User: The target is a DUF4326 domain-containing protein from Acinetobacter, possibly just one domain of it, and the binder is a nanobody.

Target sequence: MSNVLVFLPQEFNCYSKIARKLTRITSFFSNFKLSCPHDPHSLLKQYFAQNTNCTDLIICEEWKNLEYTHVVIFDDGEVFSEEVSFFQKNKIPLRVIPIKITRVINIHHHPKFKNIKKSEEYEYIGRGSIWGNPYAMNGAEQESREEVINKFKYDFDKDILMKAKREDVYHLAGKRLGCFCKPHDCHGDIIAHFLNEWDDGL

Starting nanobody: EVQLQASGGGLVQAGGSLRLSCAASRSLSSFEFMGWYRQAPGKQRELVASINSDGDLYYPDSVKGRFAISRDNAENTVYLQMNSLKPEDTAVYYCNTVSDDIEDFWGQGTQVTVSS

Co-folded model of the target and the binder:
Amino acid sequence: MSNVLVFLPQEFNCYSKIARKLTRITSFFSNFKLSCPHDPHSLLKQYFAQNTNCTDLIICEEWKNLEYTHVVIFDDGEVFSEEVSFFQKNKIPLRVIPIKITRVINIHHHPKFKNIKKSEEYEYIGRGSIWGNPYAMNGAEQESREEVINKFKYDFDKDILMKAKREDVYHLAGKRLGCFCKPHDCHGDIIAHFLNEWDDGL
Amino acid sequence: EVQLQASGGGLVQAGGSLRLSCAASRSLSSFEFMGWYRQAPGKQRELVASINSDGDLYYPDSVKGRFAISRDNAENTVYLQMNSLKPEDTAVYYCNTVSDDIEDFWGQGTQVTVSS
Repeated sequence: MSNVLVFLPQEFNCYSKIARKLTRITSFFSNFKLSCPHDPHSLLKQYFAQNTNCTDLIICEEWKNLEYTHVVIFDDGEVFSEEVSFFQKNKIPLRVIPIKITRVINIHHHPKFKNIKKSEEYEYIGRGSIWGNPYAMNGAEQESREEVINKFKYDFDKDILMKAKREDVYHLAGKRLGCFCKPHDCHGDIIAHFLNEWDDGL
Repeated sequence: EVQLQASGGGLVQAGGSLRLSCAASRSLSSFEFMGWYRQAPGKQRELVASINSDGDLYYPDSVKGRFAISRDNAENTVYLQMNSLKPEDTAVYYCNTVSDDIEDFWGQGTQVTVSS
């Protein structure tokens, strides 16, 4: 019985891509089990519910103790290097699926991006950028962080941002989005979550 | 094009307090970030306090609970209150601002010396 152990980054939230990749990888199995250490957006639970060839789903943080036969890692190149090395060393059948993960960062923790507005790997999204949030917490209305983020989300979802078209957002996919907000929530999270749900078709 | 005037350094005994000031030649509202760095001889410059345009504060563990950054928008001045000072806090302290266009501005350093 094939048991496919799947690794997902915390931020990855694209069901259609997972479903496409897993169905292709398992196309030669009559029946199989899925296992994962973590399923943060219930993507594997959804796959199990919608695919009768998948006969079981086991969520277990102590994945080394499972009887897996195959490994699939959805990897952005940043989070699973130790796991890739482990499976290669133990000669376990391994498929690494490259993905793009968009992350909001605080520029002060990433000095290589200081004084940079834009590169292949990075874009500044704070005030003064085309992606900046025009709503202020300390303005005359004294709005909460949640309120100003929700106003940005509305403008983003309706494609009424002042300086950017929502169609241009896809150029940000896989980049670090720079601000001075983290670890606090900010408008950059709206952009990152949207892009991490987006199926790039690859 | 932006001038930052840092002051308030000096010699203080361990356990004492100092307040640093950084007067900007431009409205503080034009900055996305305002902060204080320090650099001891032979060490890299390190961030010890910051405030962003939304009022979010940051302190590393080495100074958290002892240092406090604040601002006075009417005076275009950023402050660093340093309490319970230790000899390890001895350094040149620099104020820094970053504009909306990600332009980086630095004040001249002010020496803080904490004697045991």

Where does it sit?

Reply: The target's site combines loop residues, including K114, R127, F180 and H184, with strand residue Y124 and helical H108, M137 and R145. Numbering is sequential along each chain, with no antibody scheme. All structures and binding effects here are computed, not measured.

User: Say we put D56->I/I102->K into the binder. Gain, loss or no real change?

Reply: A large predicted loss, with no reliable pose. In CDR2, D56 pairs with target R145 and rests against H184; in CDR3, I102 packs against target N115 and Y124. Losing a charge pair or putting charge into a packing position could each be costly.

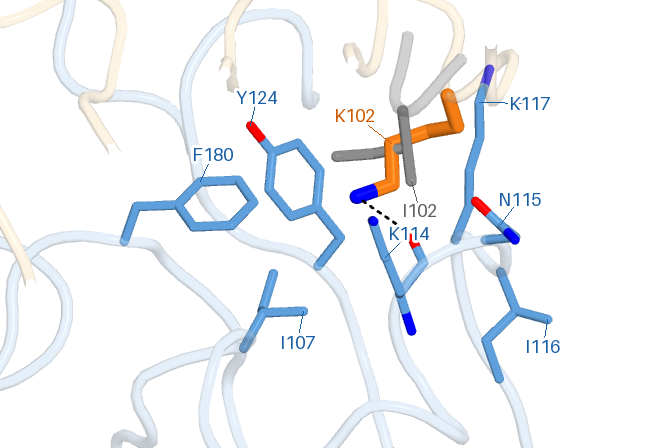
I102->K near target N115 and Y124, with old side chains gray, new ones orange and target residues blue. Throughout, dashed lines are the polar contacts of just the one model drawn; the text goes by what most predictions agree on, which may be fewer bonds.

User: Does F33->Y/D56->A hurt binding?

Reply: Yes, badly, by prediction, and the pose becomes uncertain. CDR1's F33 lies against target H108 and F180. Tyrosine keeps that ring, whereas alanine cannot replace D56's salt bridge, making it the likelier culprit.

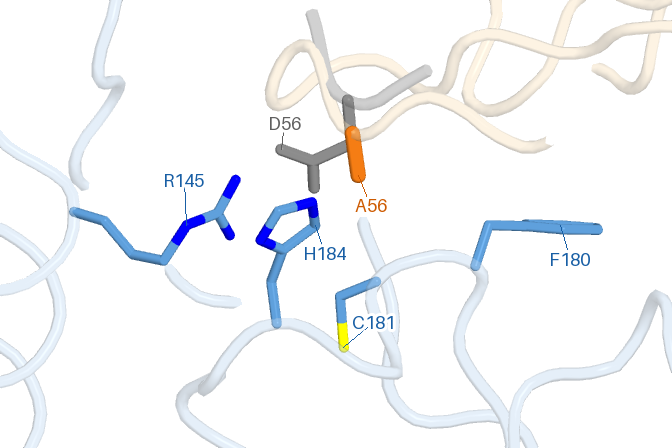
D56->A near target R145 and H184.

User: What does D54->Q/D101->W do to affinity?

Reply: It lowers predicted affinity sharply, leaving no dependable pose. Binder D54 packs against target M137 and hydrogen-bonds through its backbone to N138, while D101 only grazes target K117. These contacts don't clearly explain the loss.

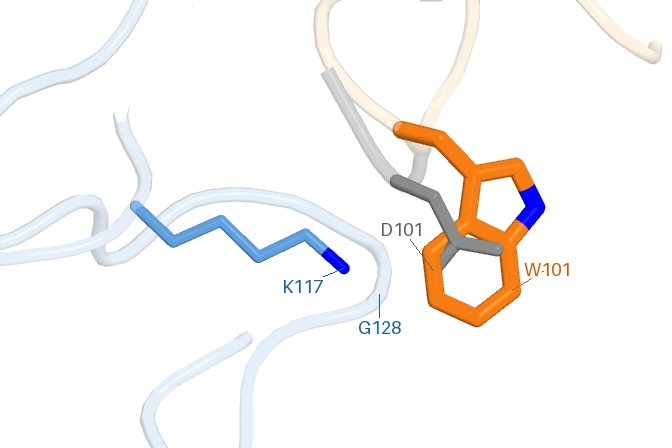
D101->W near target K117 and G128.

User: Is binding better after E32->L/S53->T?

Reply: No, it is predicted to be far worse, without a settled pose. Binder E32 hydrogen-bonds to target Y124 and R127's backbone, and forms a salt bridge with R127. Leucine can do none of that, which probably matters more than changing the barely engaged S53.

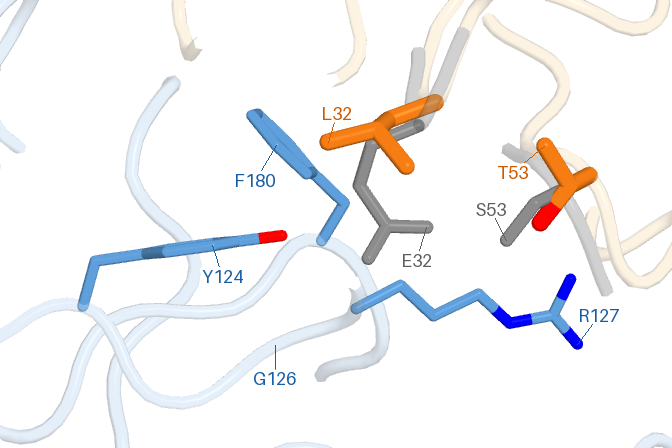
E32->L/S53->T near target Y124, R127 and F180.

User: Report the expected outcome of S29->G/N52->K/D56->E.

Reply: Likely much impaired, with no trustworthy pose. Binder S29's backbone bonds to target R127, and N52 to target F180's backbone. Glutamate preserves D56's charge, but its extra reach, lysine's length or glycine's flexibility could upset the fit.

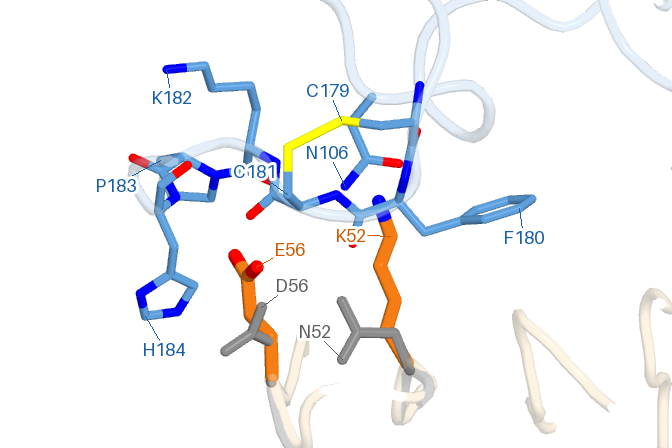
D56->E/N52->K near target F180 and H184, overlaid on the earlier design's pose.

User: Can you tell me whether F33->Y/S99->D improves or worsens binding?

Reply: It worsens predicted binding greatly, and no convincing pose emerges. Binder position 33 stays aromatic, and S99 has no steady target contact to lose, so the contacts leave this unexplained.

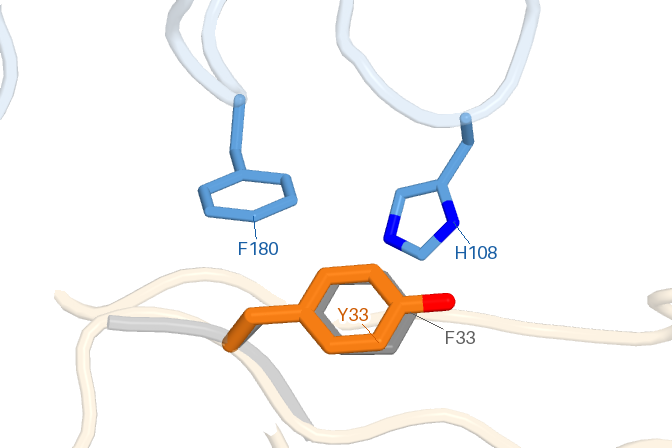
F33->Y near target H108 and F180, overlaid on the earlier design's pose.

User: Suppose we introduce F31->E/E32->W. Gain or loss?

Reply: A large predicted loss, with the placement unresolved. Binder F31 bonds to target R127 through its backbone, while E32 uses a carboxylate that bulky tryptophan cannot mimic. Either substitution might disturb CDR1.

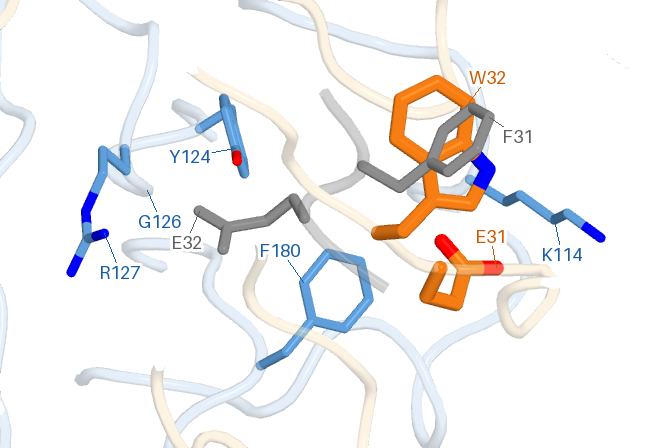
E32->W/F31->E near target Y124, R127 and F180.

User: Does S53->M/D54->M hurt binding?

Reply: No, it is predicted to help, and this becomes the working design. Where S53 only grazes the target, M53 packs against R127 and M137. M54 gives up the bond to target N138 but contacts A136, M137 and R145. Flexible, nonpolar methionines plausibly suit this patch. Binder D100 also trades its R127 salt bridge for backbone bonds to target Y124 and G128.

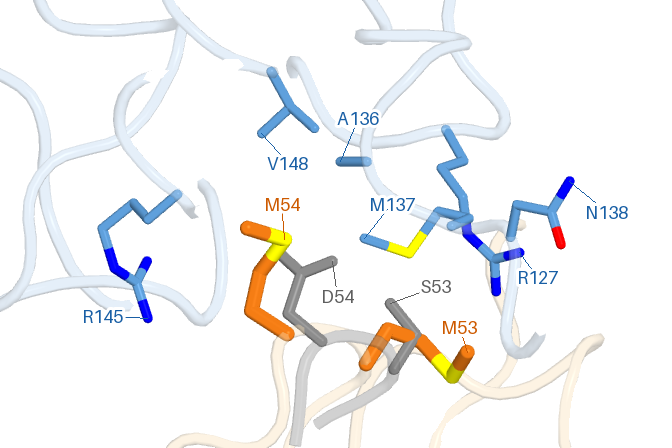
D54->M/S53->M near target R127, A136, M137 and R145.

User: What does S30->W/F33->L do to affinity?

Reply: Nothing meaningful; predicted affinity holds steady, so the working design stays. Binder position 30 skims target R127 either way, and leucine takes over phenylalanine's packing against target F180, suggesting a ring is not essential there.

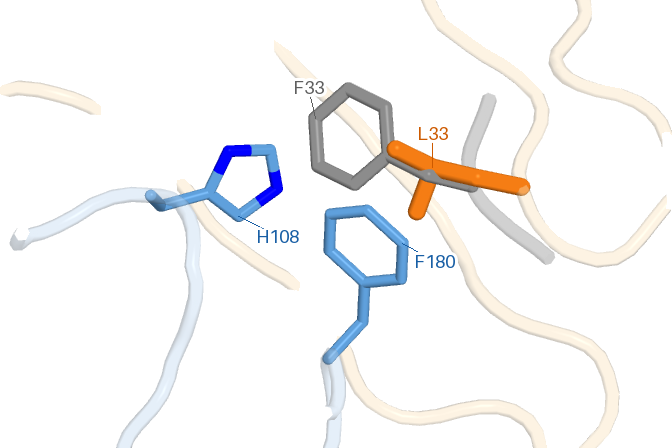
F33->L near target H108 and F180.

User: Is binding better after E32->G/N52->G/D100->Y?

Reply: No, the prediction is far worse, with no credible pose. Glycines remove binder E32's grip on target R127 and N52's bond to the F180 backbone. Tyrosine may also crowd D100's place beside target G128.

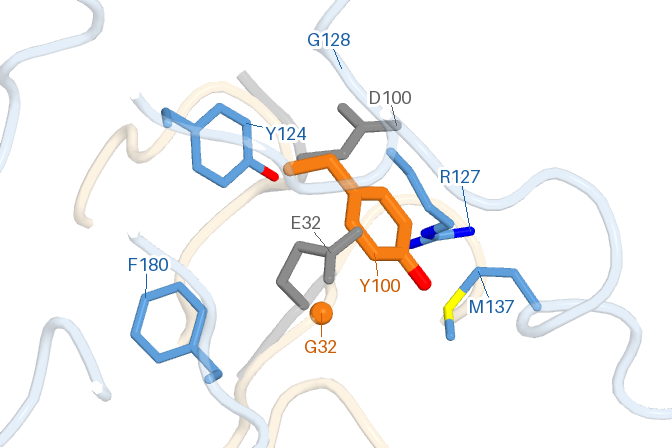
D100->Y/E32->G near target Y124, R127 and G128, overlaid on the earlier design's pose.

User: What is the expected outcome of S30->K/E32->W/F33->A?

Reply: Likely severely impaired, with an undetermined pose. Binder S30 hardly touches the target, but the variant loses E32's carboxylate at target R127 and most of F33's bulk against F180, both plausible causes.

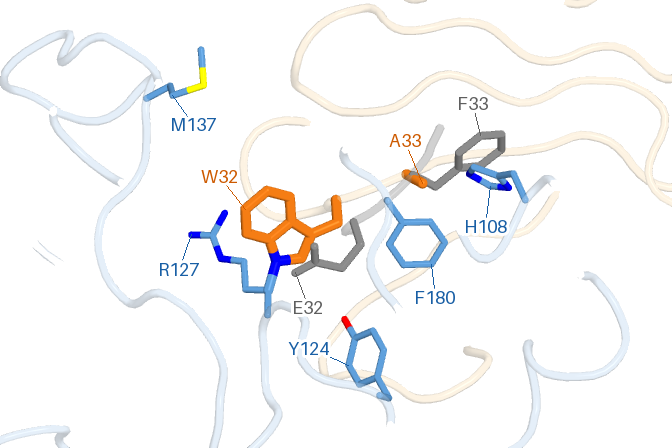
E32->W/F33->A near target H108, R127 and F180.

User: Does V98->I/D100->V improve or worsen binding?

Reply: It improves predicted binding, and both substitutions join the working design. In CDR3, I98 packs against target F180 as valine does. V100 keeps aspartate's packing on target R127 and G128 and its backbone bonds to Y124 and G128. Snugger nonpolar packing is possible, but the unchanged contacts don't establish a cause.

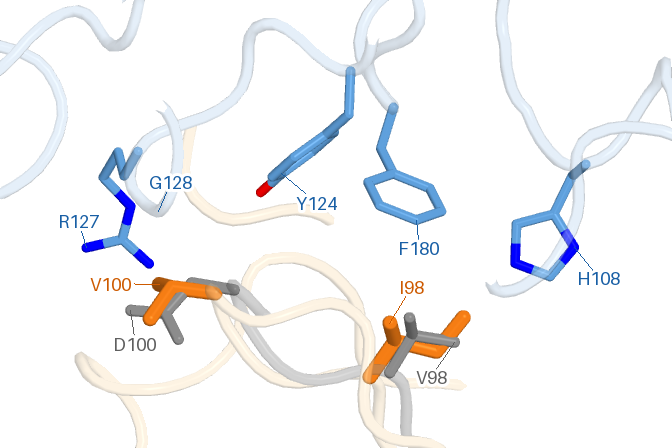
D100->V/V98->I near target R127, G128 and F180.

User: Say we make V100->P/I102->V. Gain or loss?

Reply: A large predicted loss. Binder P100 still touches target R127 but loses the bonds to Y124 and G128, probably because proline lacks a backbone NH and constrains the loop. The shorter V102 keeps target N115 and Y124, adding a backbone bond to N115, but no longer reaches F180.

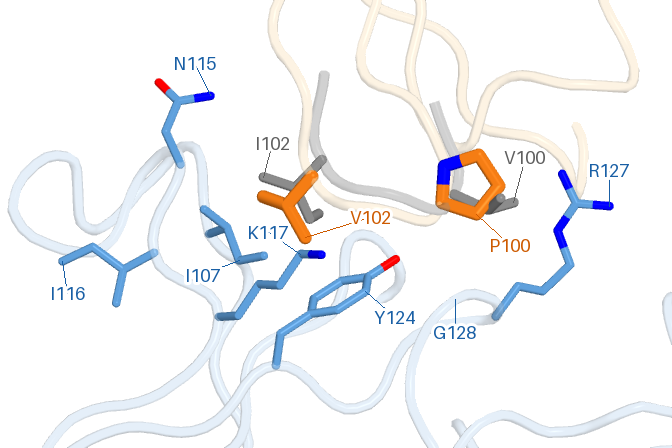
I102->V/V100->P near target N115, Y124 and G128.

User: Does S29->F/F33->Y/V100->D hurt binding?

Reply: No, it is predicted to help, and becomes the working design. Binder F29 packs against target E141 in place of serine's backbone bond to R127, and Y33 retains the packing on target H108 and F180. D100 exchanges valine's backbone bonds for a salt bridge with R127, while binder E32 loses its own but hydrogen-bonds to that residue's backbone. No substitution can take sole credit, though tyrosine at 33 is evidently tolerated here.

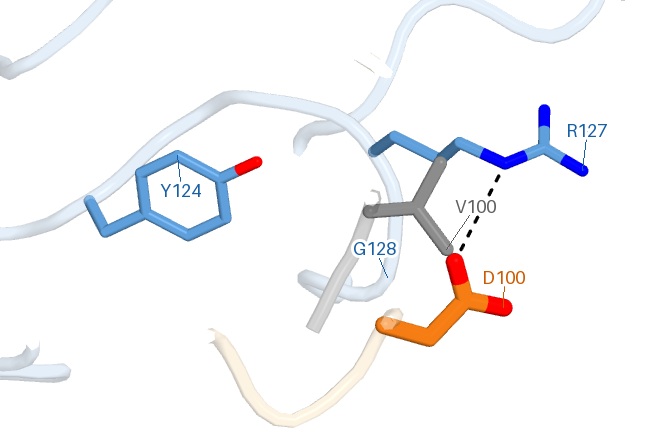
V100->D near target Y124, R127 and G128.

User: What does F29->Y/Y58->W/D101->G do to affinity?

Reply: It lowers predicted affinity steeply. Binder Y29 leaves target E141 for a backbone bond to R127. Y58 packs against target H108 and H109, whereas tryptophan only brushes H109. Glycine removes D101's salt bridge with target K117, and binder S50 and D100 lose their bonds to H108 and R127, respectively. The damage looks widespread.

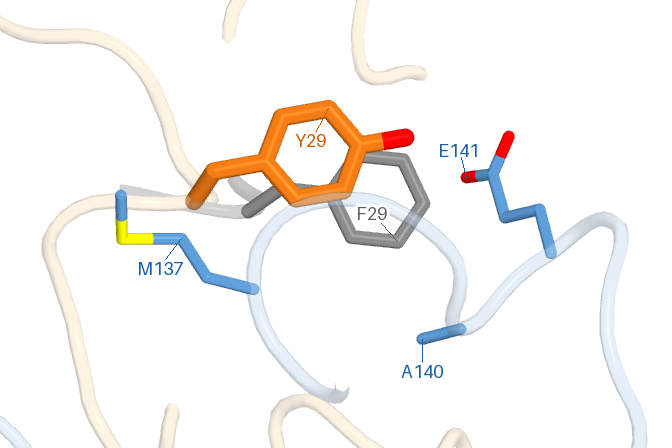
F29->Y near target M137, A140 and E141.

User: Is binding better after Y33->W/Y58->R/D101->A?

Reply: No, it is modelled as far worse, with no reliable placement. Binder Y33 and Y58 both lie against target H108, where a larger ring or a positive charge may fit poorly. Alanine also forfeits D101's pairing with target K117.

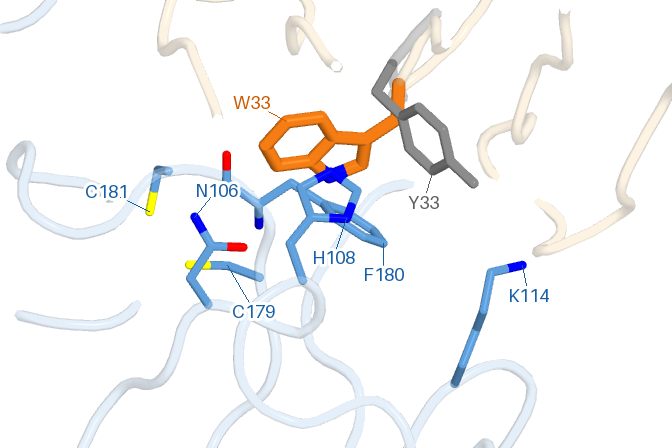
Y33->W near target H108 and F180, overlaid on the earlier design's pose.

User: What outcome is expected for F31->E/D100->L?

Reply: Likely much impaired, without a clear pose. Binder F31 scarcely touches target R127, but might support CDR1's shape. Leucine removes D100's salt bridge with R127, yet valine works there earlier, so lost charge alone is an incomplete explanation.

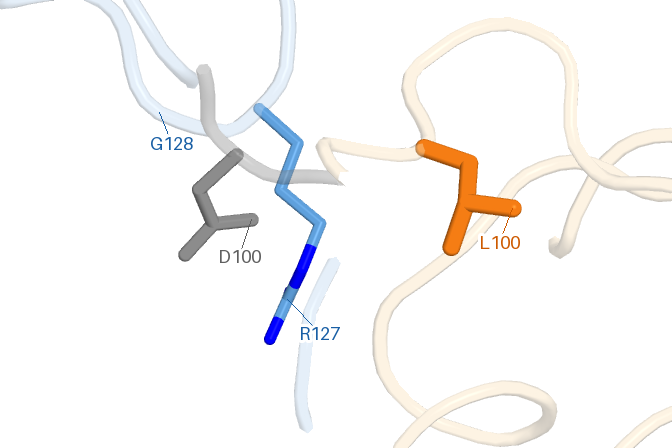
D100->L near target R127 and G128, overlaid on the earlier design's pose.

User: Which design is best overall, and what does this target want?

Reply: The best carries S29->F/F33->Y/S53->M/D54->M/V98->I. It is predicted to bind far better than the start, with a confidently modelled interface.

Final sequence: EVQLQASGGGLVQAGGSLRLSCAASRSLFSFEYMGWYRQAPGKQRELVASINMMGDLYYPDSVKGRFAISRDNAENTVYLQMNSLKPEDTAVYYCNTISDDIEDFWGQGTQVTVSS

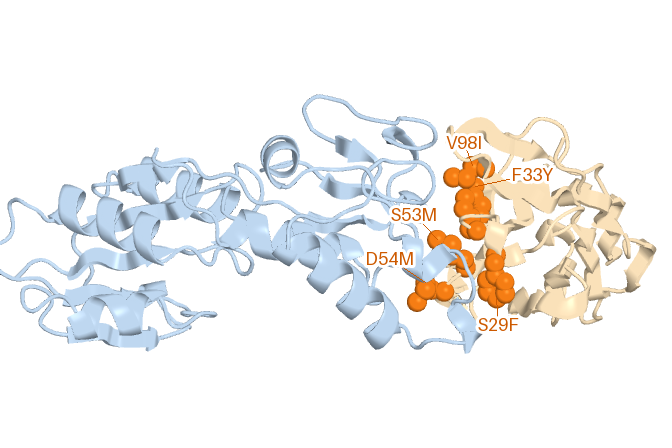
The final complex, with target pale blue, binder pale orange and side chains that differ from the start as orange spheres.

The predictions favor nonpolar packing alongside well-placed acids. On the binder, that means methionines at 53 and 54 against target A136 and M137, phenylalanine at 29 against E141, and isoleucines at 98 against F180 and 102 against Y124. Position 33 accepts phenylalanine, tyrosine or leucine beside target F180, and Y58 covers target H108 and H109.

They also favor keeping binder E32 at target Y124 and R127, N52 at the F180 backbone, and D56, D101 and D104 paired with target R145, K117 and K114. Binder position 100 suits a compact aspartate or valine.

The predictions disfavor variants that replace binder E32, N52, D56, Y58, D101 or I102, put glutamate at 31, alanine or tryptophan at 33, or proline, leucine or tyrosine at 100. Every variant combines substitutions, so these individual preferences remain inferences.